Reading a minibinder interface one mutant at a time

A tyrosine stands among the leucines and isoleucines of a largely helical site, offering both an aromatic face and a hydroxyl group. It belongs to the target, a Psathyrellaceae member of the membrane-associated proteins in eicosanoid and glutathione metabolism. The structures and binding effects described here, however plausible, are computed and not measured.

Target sequence: MQPGFLTVTIPEDFKYVGAVGVLNLWLLVKQHLDIMYWRGKTGIKYPQMYAEKAEMEASRDAHLFNCAQRCHQNTLENMPFVYVTAIVTGLRYPKLSAALTGAWVIGKWAFTFGYATGEPENRFNKIYAIGGLSLVASGLISTYISLDWLLGDLVRGLF

Starting minibinder: PTPAEREKELNEIADEIADFSLKAAQAEADSDAEKEDLKAVVDLFKPVVHGVIKQMIEAEEAAAQ

A model of the two together, with the target as the first chain:
Amino acid sequence: MQPGFLTVTIPEDFKYVGAVGVLNLWLLVKQHLDIMYWRGKTGIKYPQMYAEKAEMEASRDAHLFNCAQRCHQNTLENMPFVYVTAIVTGLRYPKLSAALTGAWVIGKWAFTFGYATGEPENRFNKIYAIGGLSLVASGLISTYISLDWLLGDLVRGLF
Amino acid sequence: PTPAEREKELNEIADEIADFSLKAAQAEADSDAEKEDLKAVVDLFKPVVHGVIKQMIEAEEAAAQ
Repeated sequence: MQPGFLTVTIPEDFKYVGAVGVLNLWLLVKQHLDIMYWRGKTGIKYPQMYAEKAEMEASRDAHLFNCAQRCHQNTLENMPFVYVTAIVTGLRYPKLSAALTGAWVIGKWAFTFGYATGEPENRFNKIYAIGGLSLVASGLISTYISLDWLLGDLVRGLF
Repeated sequence: PTPAEREKELNEIADEIADFSLKAAQAEADSDAEKEDLKAVVDLFKPVVHGVIKQMIEAEEAAAQ
């Protein structure tokens, strides 16, 4: 009898989930380059992450630096949720996962361009809303999948 | 847009995403039992998401005061 090894099968269409994940990595590269640009313009040095309130109020460049920093941090705050839901949903419904995660990535690109204007309200738009609600949908479907994996026949019996 | 207009727009987007998600998942589903489970899950999602959207808009309005 073989020892306890798992053989993992990944759906062929999971390649689209991978492609969307890579698109998000390039968004992070853009956001990082924006931060580096504004550090150069403002002279704000490491390890200071944000311009102080007085600096931001006295300098538009410092304000734009803070917008770039907050935009990047907002993306990082979502990423654990995004990647867990993309993988879990993608292992059962790979085309759906690619579509929902892709909508989030595109929405976050729109959010990034909106924030880059220096007017924080511009980060909210319809494309961003579609992305955010797509992530919620992916999270709920991933929860269903995870419960089905753990409880299978018991969960199905309750429904 | 007014808060009511924002709520209506977000609810419509949420419903469109839910309907798309159901159809897309059912196209990848392996059995009629799985398709039925997905329908029940999505039917449960819609009112929950509508409730969350309403609470978010109400919280934003309260914070603007």

All replacements are in the 65-residue binder, and higher residue numbers belong to the target. Each mutant is made from the best design so far and compared with it.

Binder Glu28, in helix 1, lies against target Tyr93, Pro94 and Lys95 and hydrogen-bonds to the backbone of Lys95 and Leu96, near the like charge of target Asp13. What consequence does E28S have for binding?

Prediction: Binding becomes weaker. Serine touches Tyr93 and makes a backbone hydrogen bond to Arg92, but seems too short for the glutamate's bonds.

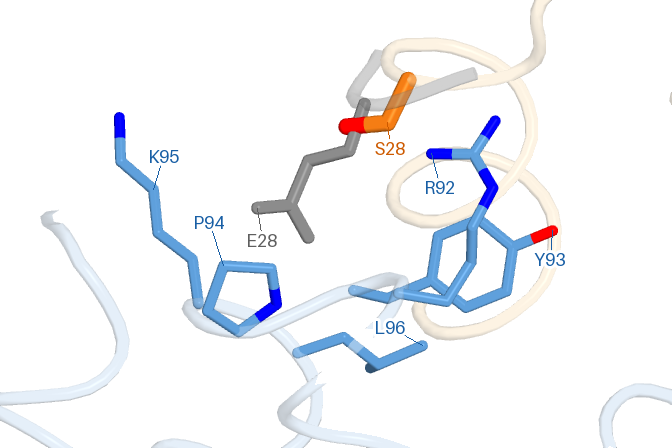
E28S beside target Arg92 to Leu96, with the old side chain gray, the new one orange and target residues blue. Here and below, any dashes link polar atoms that lie close in one sampled model; only those that persist from model to model count as bonds in the text.

Binder Ile17 rests on Ile130, Leu133 and Ser134, while Phe45, in helix 2, covers Leu140 and Ile141. Is I17S+F45I better, worse or the same for binding?

Prediction: Far worse. No reliable bound arrangement emerges. Both helices probably lose nonpolar packing, though the effects cannot be separated.

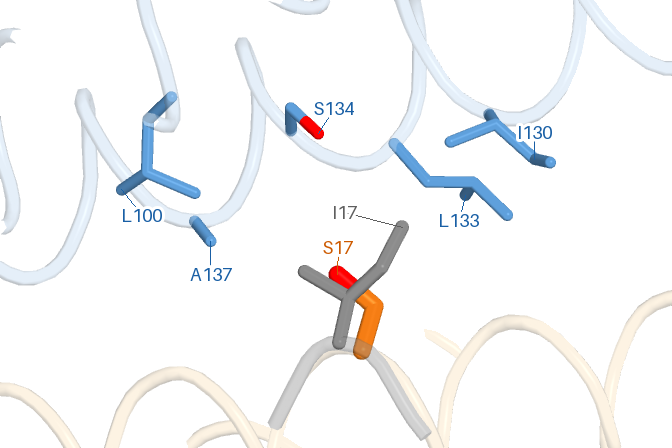
I17S with target Ile130, Leu133 and Ser134.

Would you expect F45L, which removes the ring lying on Leu140 and Ile141, to loosen the binder's hold?

Prediction: Yes, it loosens. Leucine keeps Leu140 but loses Ile141, suggesting that reach matters here as well as nonpolar character.

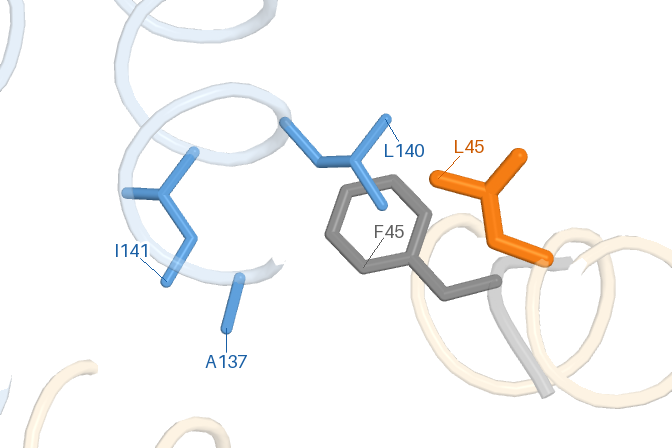
F45L with target Ala137, Leu140 and Ile141.

E28I+F45I replaces the glutamate bonded to the target backbone and the ring over Leu140 and Ile141. What happens to binding?

Prediction: It becomes much weaker. The binder cannot be placed with confidence. An isoleucine side chain cannot hydrogen-bond at 28 and may be too short at 45.

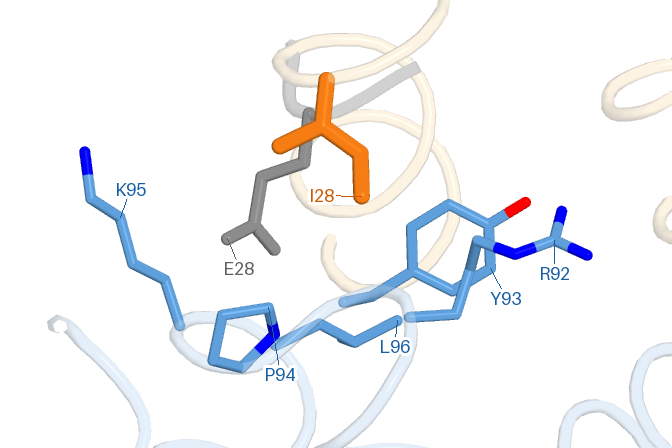
E28I, laid onto the earlier design's pose, with target Arg92 to Leu96.

Binder Ile13, in helix 1, contacts Lys126, Ile130 and Leu133, while Val49, in helix 2, grazes Leu133, Val136 and Leu140. Is I13E+V49W better, worse or the same?

Prediction: Far worse. The binder's placement is uncertain. A charge beside nonpolar residues, a bulky ring, or both could be responsible.

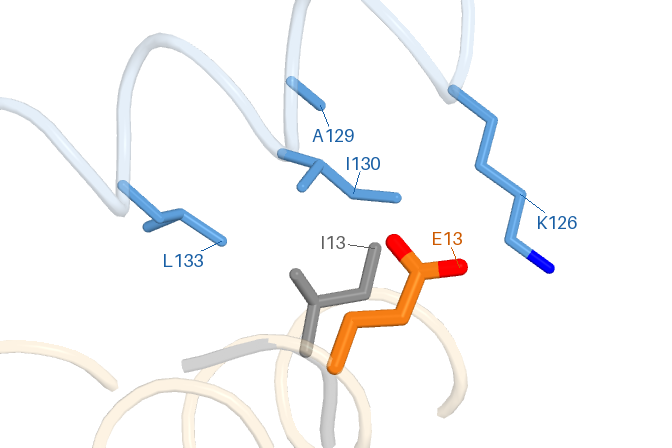
I13E with target Lys126, Ile130 and Leu133.

I13W+L38I changes the same isoleucine, along with binder Leu38, which sits against Tyr93 and Tyr144. Would you expect the hold to loosen?

Prediction: Yes, greatly. With no dependable complex to inspect, crowding by tryptophan and a poor fit of the beta-branched isoleucine are only guesses.

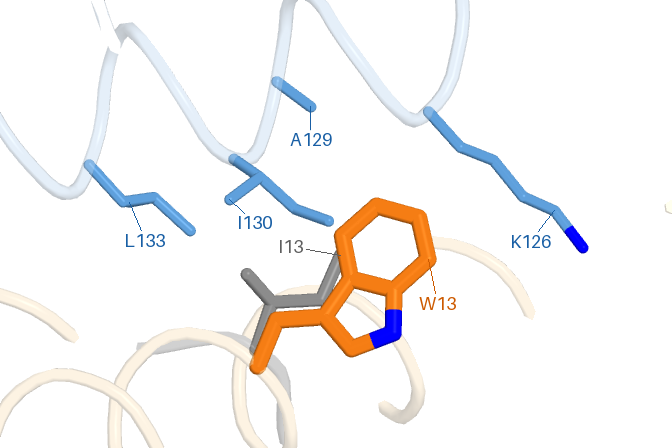
I13W with target Lys126, Ile130 and Leu133.

Binder Asp37, in helix 2, touches Tyr144 and forms a salt bridge with Arg156. What consequence does D37H have?

Prediction: Binding becomes much stronger, and D37H is carried forward. Histidine keeps the Tyr144 contact and gives up the salt bridge. Its ring may suit the tyrosine better than a carboxylate does, but the contacts alone do not explain so large a gain.

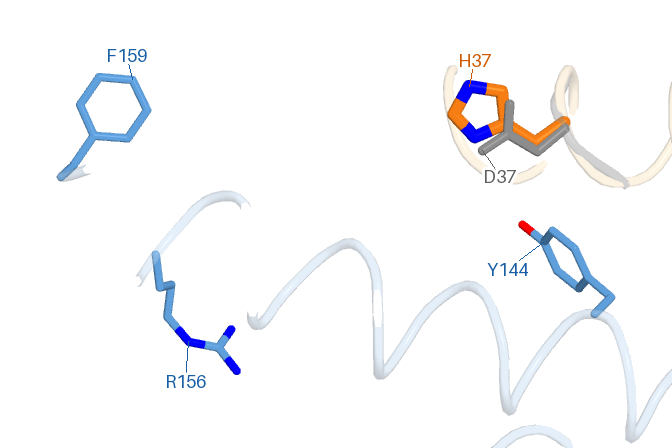
D37H with target Tyr144, Arg156 and Phe159.

Binder Ile17 meets Ile130, Leu133 and Ser134, and Ser21, a turn along helix 1, skims Leu96, Leu100, Ala137 and Ile141. Is I17F+S21M better, worse or the same as the best design so far?

Prediction: Far worse. Both new side chains reach Leu100, and Met21 meets Ala137, but binder Ile13 loses Ile130 and Leu133, and Phe20 loses Ala99. The added bulk may prop helix 1 away.

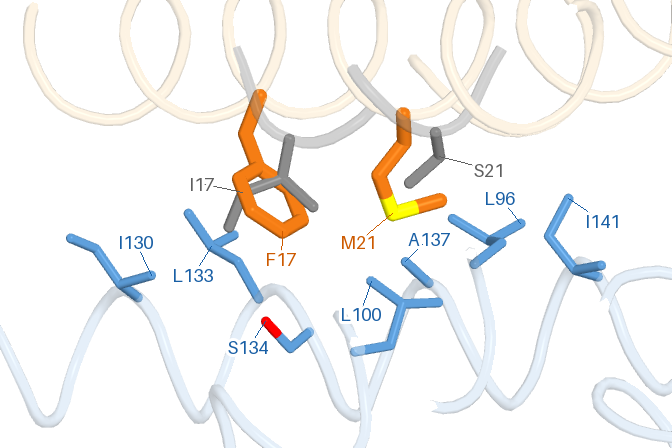
I17F+S21M with target Leu100, Ile130, Leu133 and Ala137.

Binder Phe45 now rests only on Leu140, and Val49 brushes Val136 and Leu140. Would you expect F45M+V49M to loosen the hold?

Prediction: No, it tightens, and both replacements are kept. Met45 spans Ala137, Leu140 and Ile141, while Met49 reaches Leu133 and Ala137. Binder Val48 gains Leu140, though Ala14 loses Leu133. Long, flexible chains seem to follow this helical surface well, but the credit belongs to the pair.

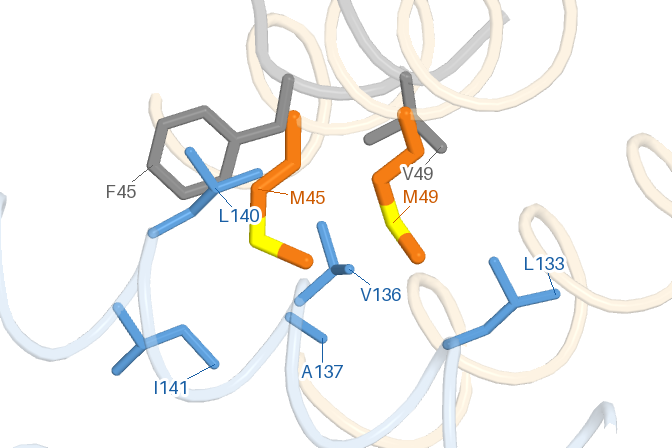
F45M+V49M with target Leu133, Ala137, Leu140 and Ile141.

Ala29, in the binder's loop, scarcely reaches Arg92. What does A29E do to binding?

Prediction: Binding is about unchanged, and Ala29 stays. Glu29 forms a salt bridge with Arg92 while binder Asp30 loses its own, so one charge pair may simply replace another.

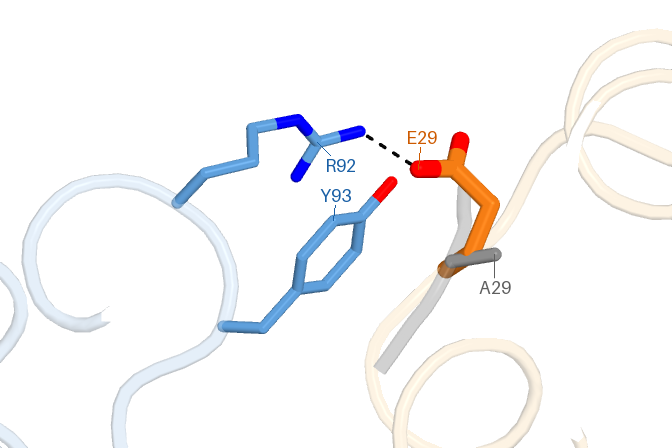
A29E with target Arg92 and Tyr93.

Binder Met49 lies on Leu133 and Ala137. Is M49W better, worse or the same?

Prediction: Far worse. Tryptophan keeps both contacts and adds Val136, but binder Ile17 loses Ser134, Met45 loses Ile141 and Val48 loses Leu140. The rigid ring probably disturbs its neighbors' fit.

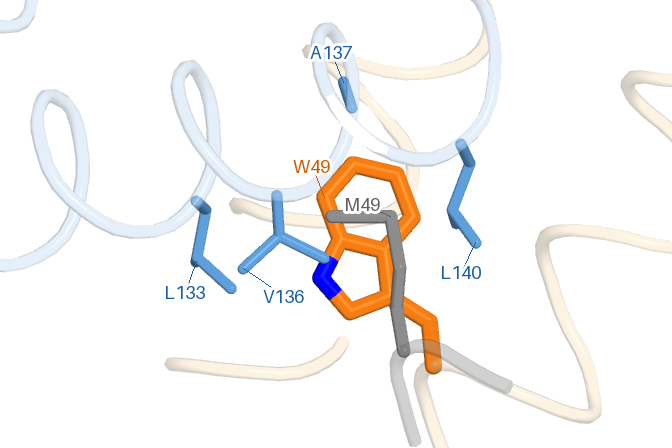
M49W with target Leu133, Val136, Ala137 and Leu140.

Binder Glu28 still lies along Tyr93 to Lys95 and bonds to the backbone of Lys95 and Leu96. Would you expect E28I alone to loosen the hold?

Prediction: Yes, greatly. No trustworthy placement remains, consistent with this stretch of target backbone needing a hydrogen-bond acceptor.

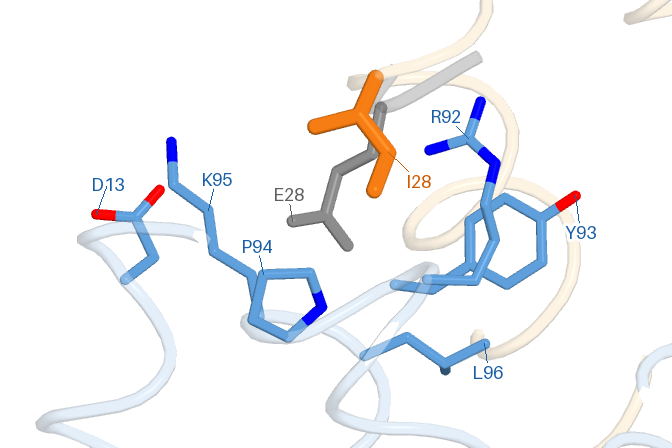
E28I, laid onto the earlier design's pose, with target Asp13 and Arg92 to Leu96.

E28D+M45D shortens that glutamate and replaces the methionine on Ala137, Leu140 and Ile141. What is the consequence for binding?

Prediction: It becomes weaker. Asp28 gains a salt bridge with Lys95 but loses the bond to Leu96, and Asp45 retains only Leu140. Shorter reach and a charge on a nonpolar patch may both contribute.

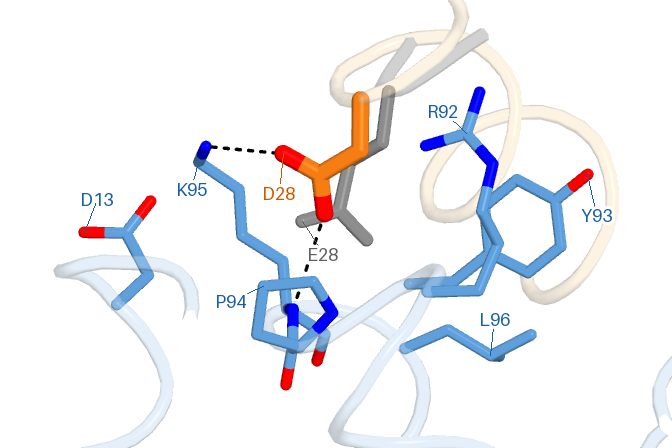
E28D with target Tyr93, Lys95 and Leu96.

E28A+M45A trims the same two side chains, one by Lys95 and the other by Leu140, to methyl groups. Is this mutant better, worse or the same?

Prediction: Far worse. Ala28 keeps Tyr93 and its backbone bond to Arg92 but loses the bonds to Lys95 and Leu96. Ala45 hardly reaches Leu140, and Met49 leaves Leu133 and Ala137. Two anchoring points appear to weaken together.

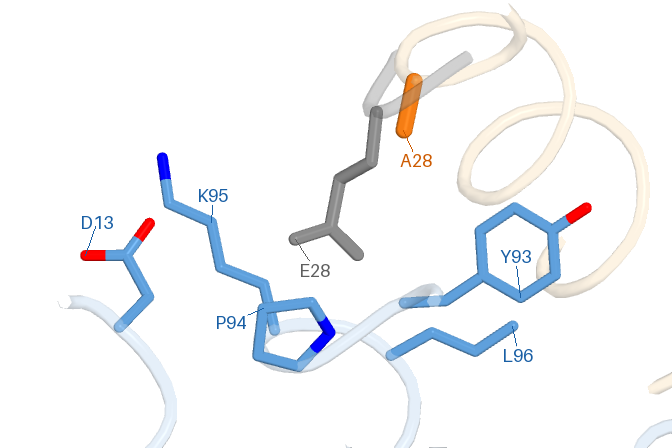
E28A with target Tyr93, Pro94, Lys95 and Leu96.

Binder Asp30, in the loop, pairs with Arg92, and Met49 contacts Leu133 and Ala137. Would you expect D30P+M49A to loosen the hold?

Prediction: Yes, it loosens. Neither new residue keeps a lasting target contact, and Glu28 loses its backbone bond to Arg92. Lost packing, an altered loop, or both may be the cause.

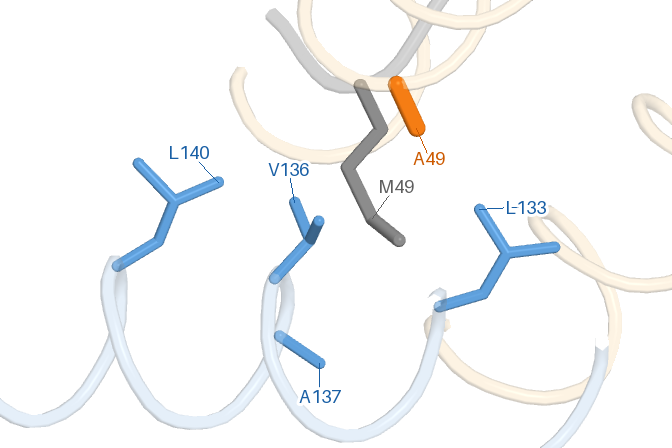
M49A with target Leu133, Val136, Ala137 and Leu140.

In binder helix 1, Ala18 makes no consistent target contact and Ala25 touches Tyr93. What consequence does A18L+A25M have?

Prediction: Binding becomes stronger, and both replacements are kept. Met25 reaches Tyr93, Leu96, Ile141 and Tyr144, whereas Leu18 only grazes Ala137. Binder Glu34 gains a salt bridge with Arg156, and Glu28 sheds some contacts. Filling the space by the two tyrosines is a plausible reason, though neither replacement is tested alone.

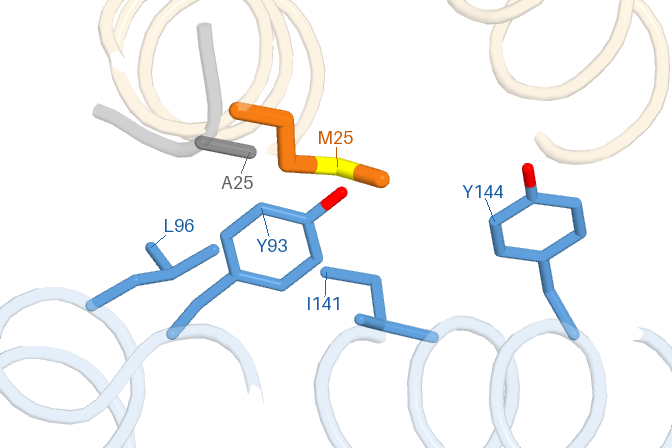
A25M with target Tyr93, Leu96, Ile141 and Tyr144.

The best design overall carries A18L+A25M+D37H+F45M+V49M. It is predicted to bind far better than the start, with a confidently modelled interface.

Its sequence: PTPAEREKELNEIADEILDFSLKAMQAEADSDAEKEHLKAVVDLMKPVMHGVIKQMIEAEEAAAQ

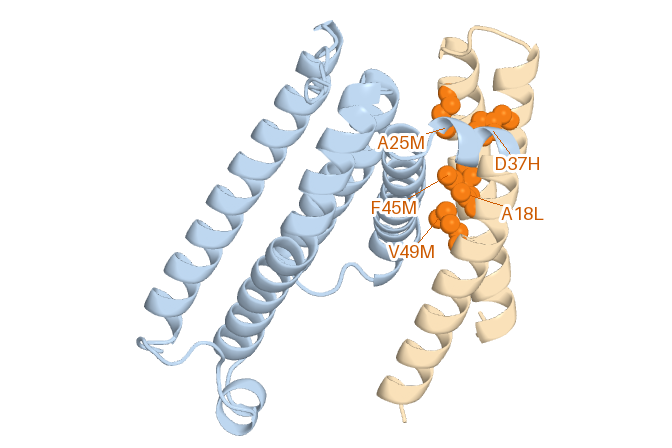
The whole final complex, with the target pale blue, the binder pale orange and side chains that differ from the start as orange spheres.

The predictions favor a mostly nonpolar face across both binder helices. Flexible methionines suit position 25, by target Tyr93 and Tyr144, and positions 45 and 49, along Leu133 to Ile141, although each arrives as part of a pair. Histidine is preferred to aspartate at 37, where in the final model it hydrogen-bonds to Tyr144 and touches Val155, Arg156 and Phe159. Glutamate remains the favored residue at 28, even though only its Tyr93 contact stands out in that model. Ile13, Ile17 and Leu38 are worth keeping, on the evidence of paired replacements.

The predictions argue against tryptophan at 49, serine or isoleucine at 28, and leucine at 45. Less directly, they disfavor large rings at 13 and 17, polar groups on the nonpolar face, and short side chains at 45 and 49. An added contact or salt bridge is not enough by itself: the favored side chains fill the available space without dislodging their neighbors' main contacts.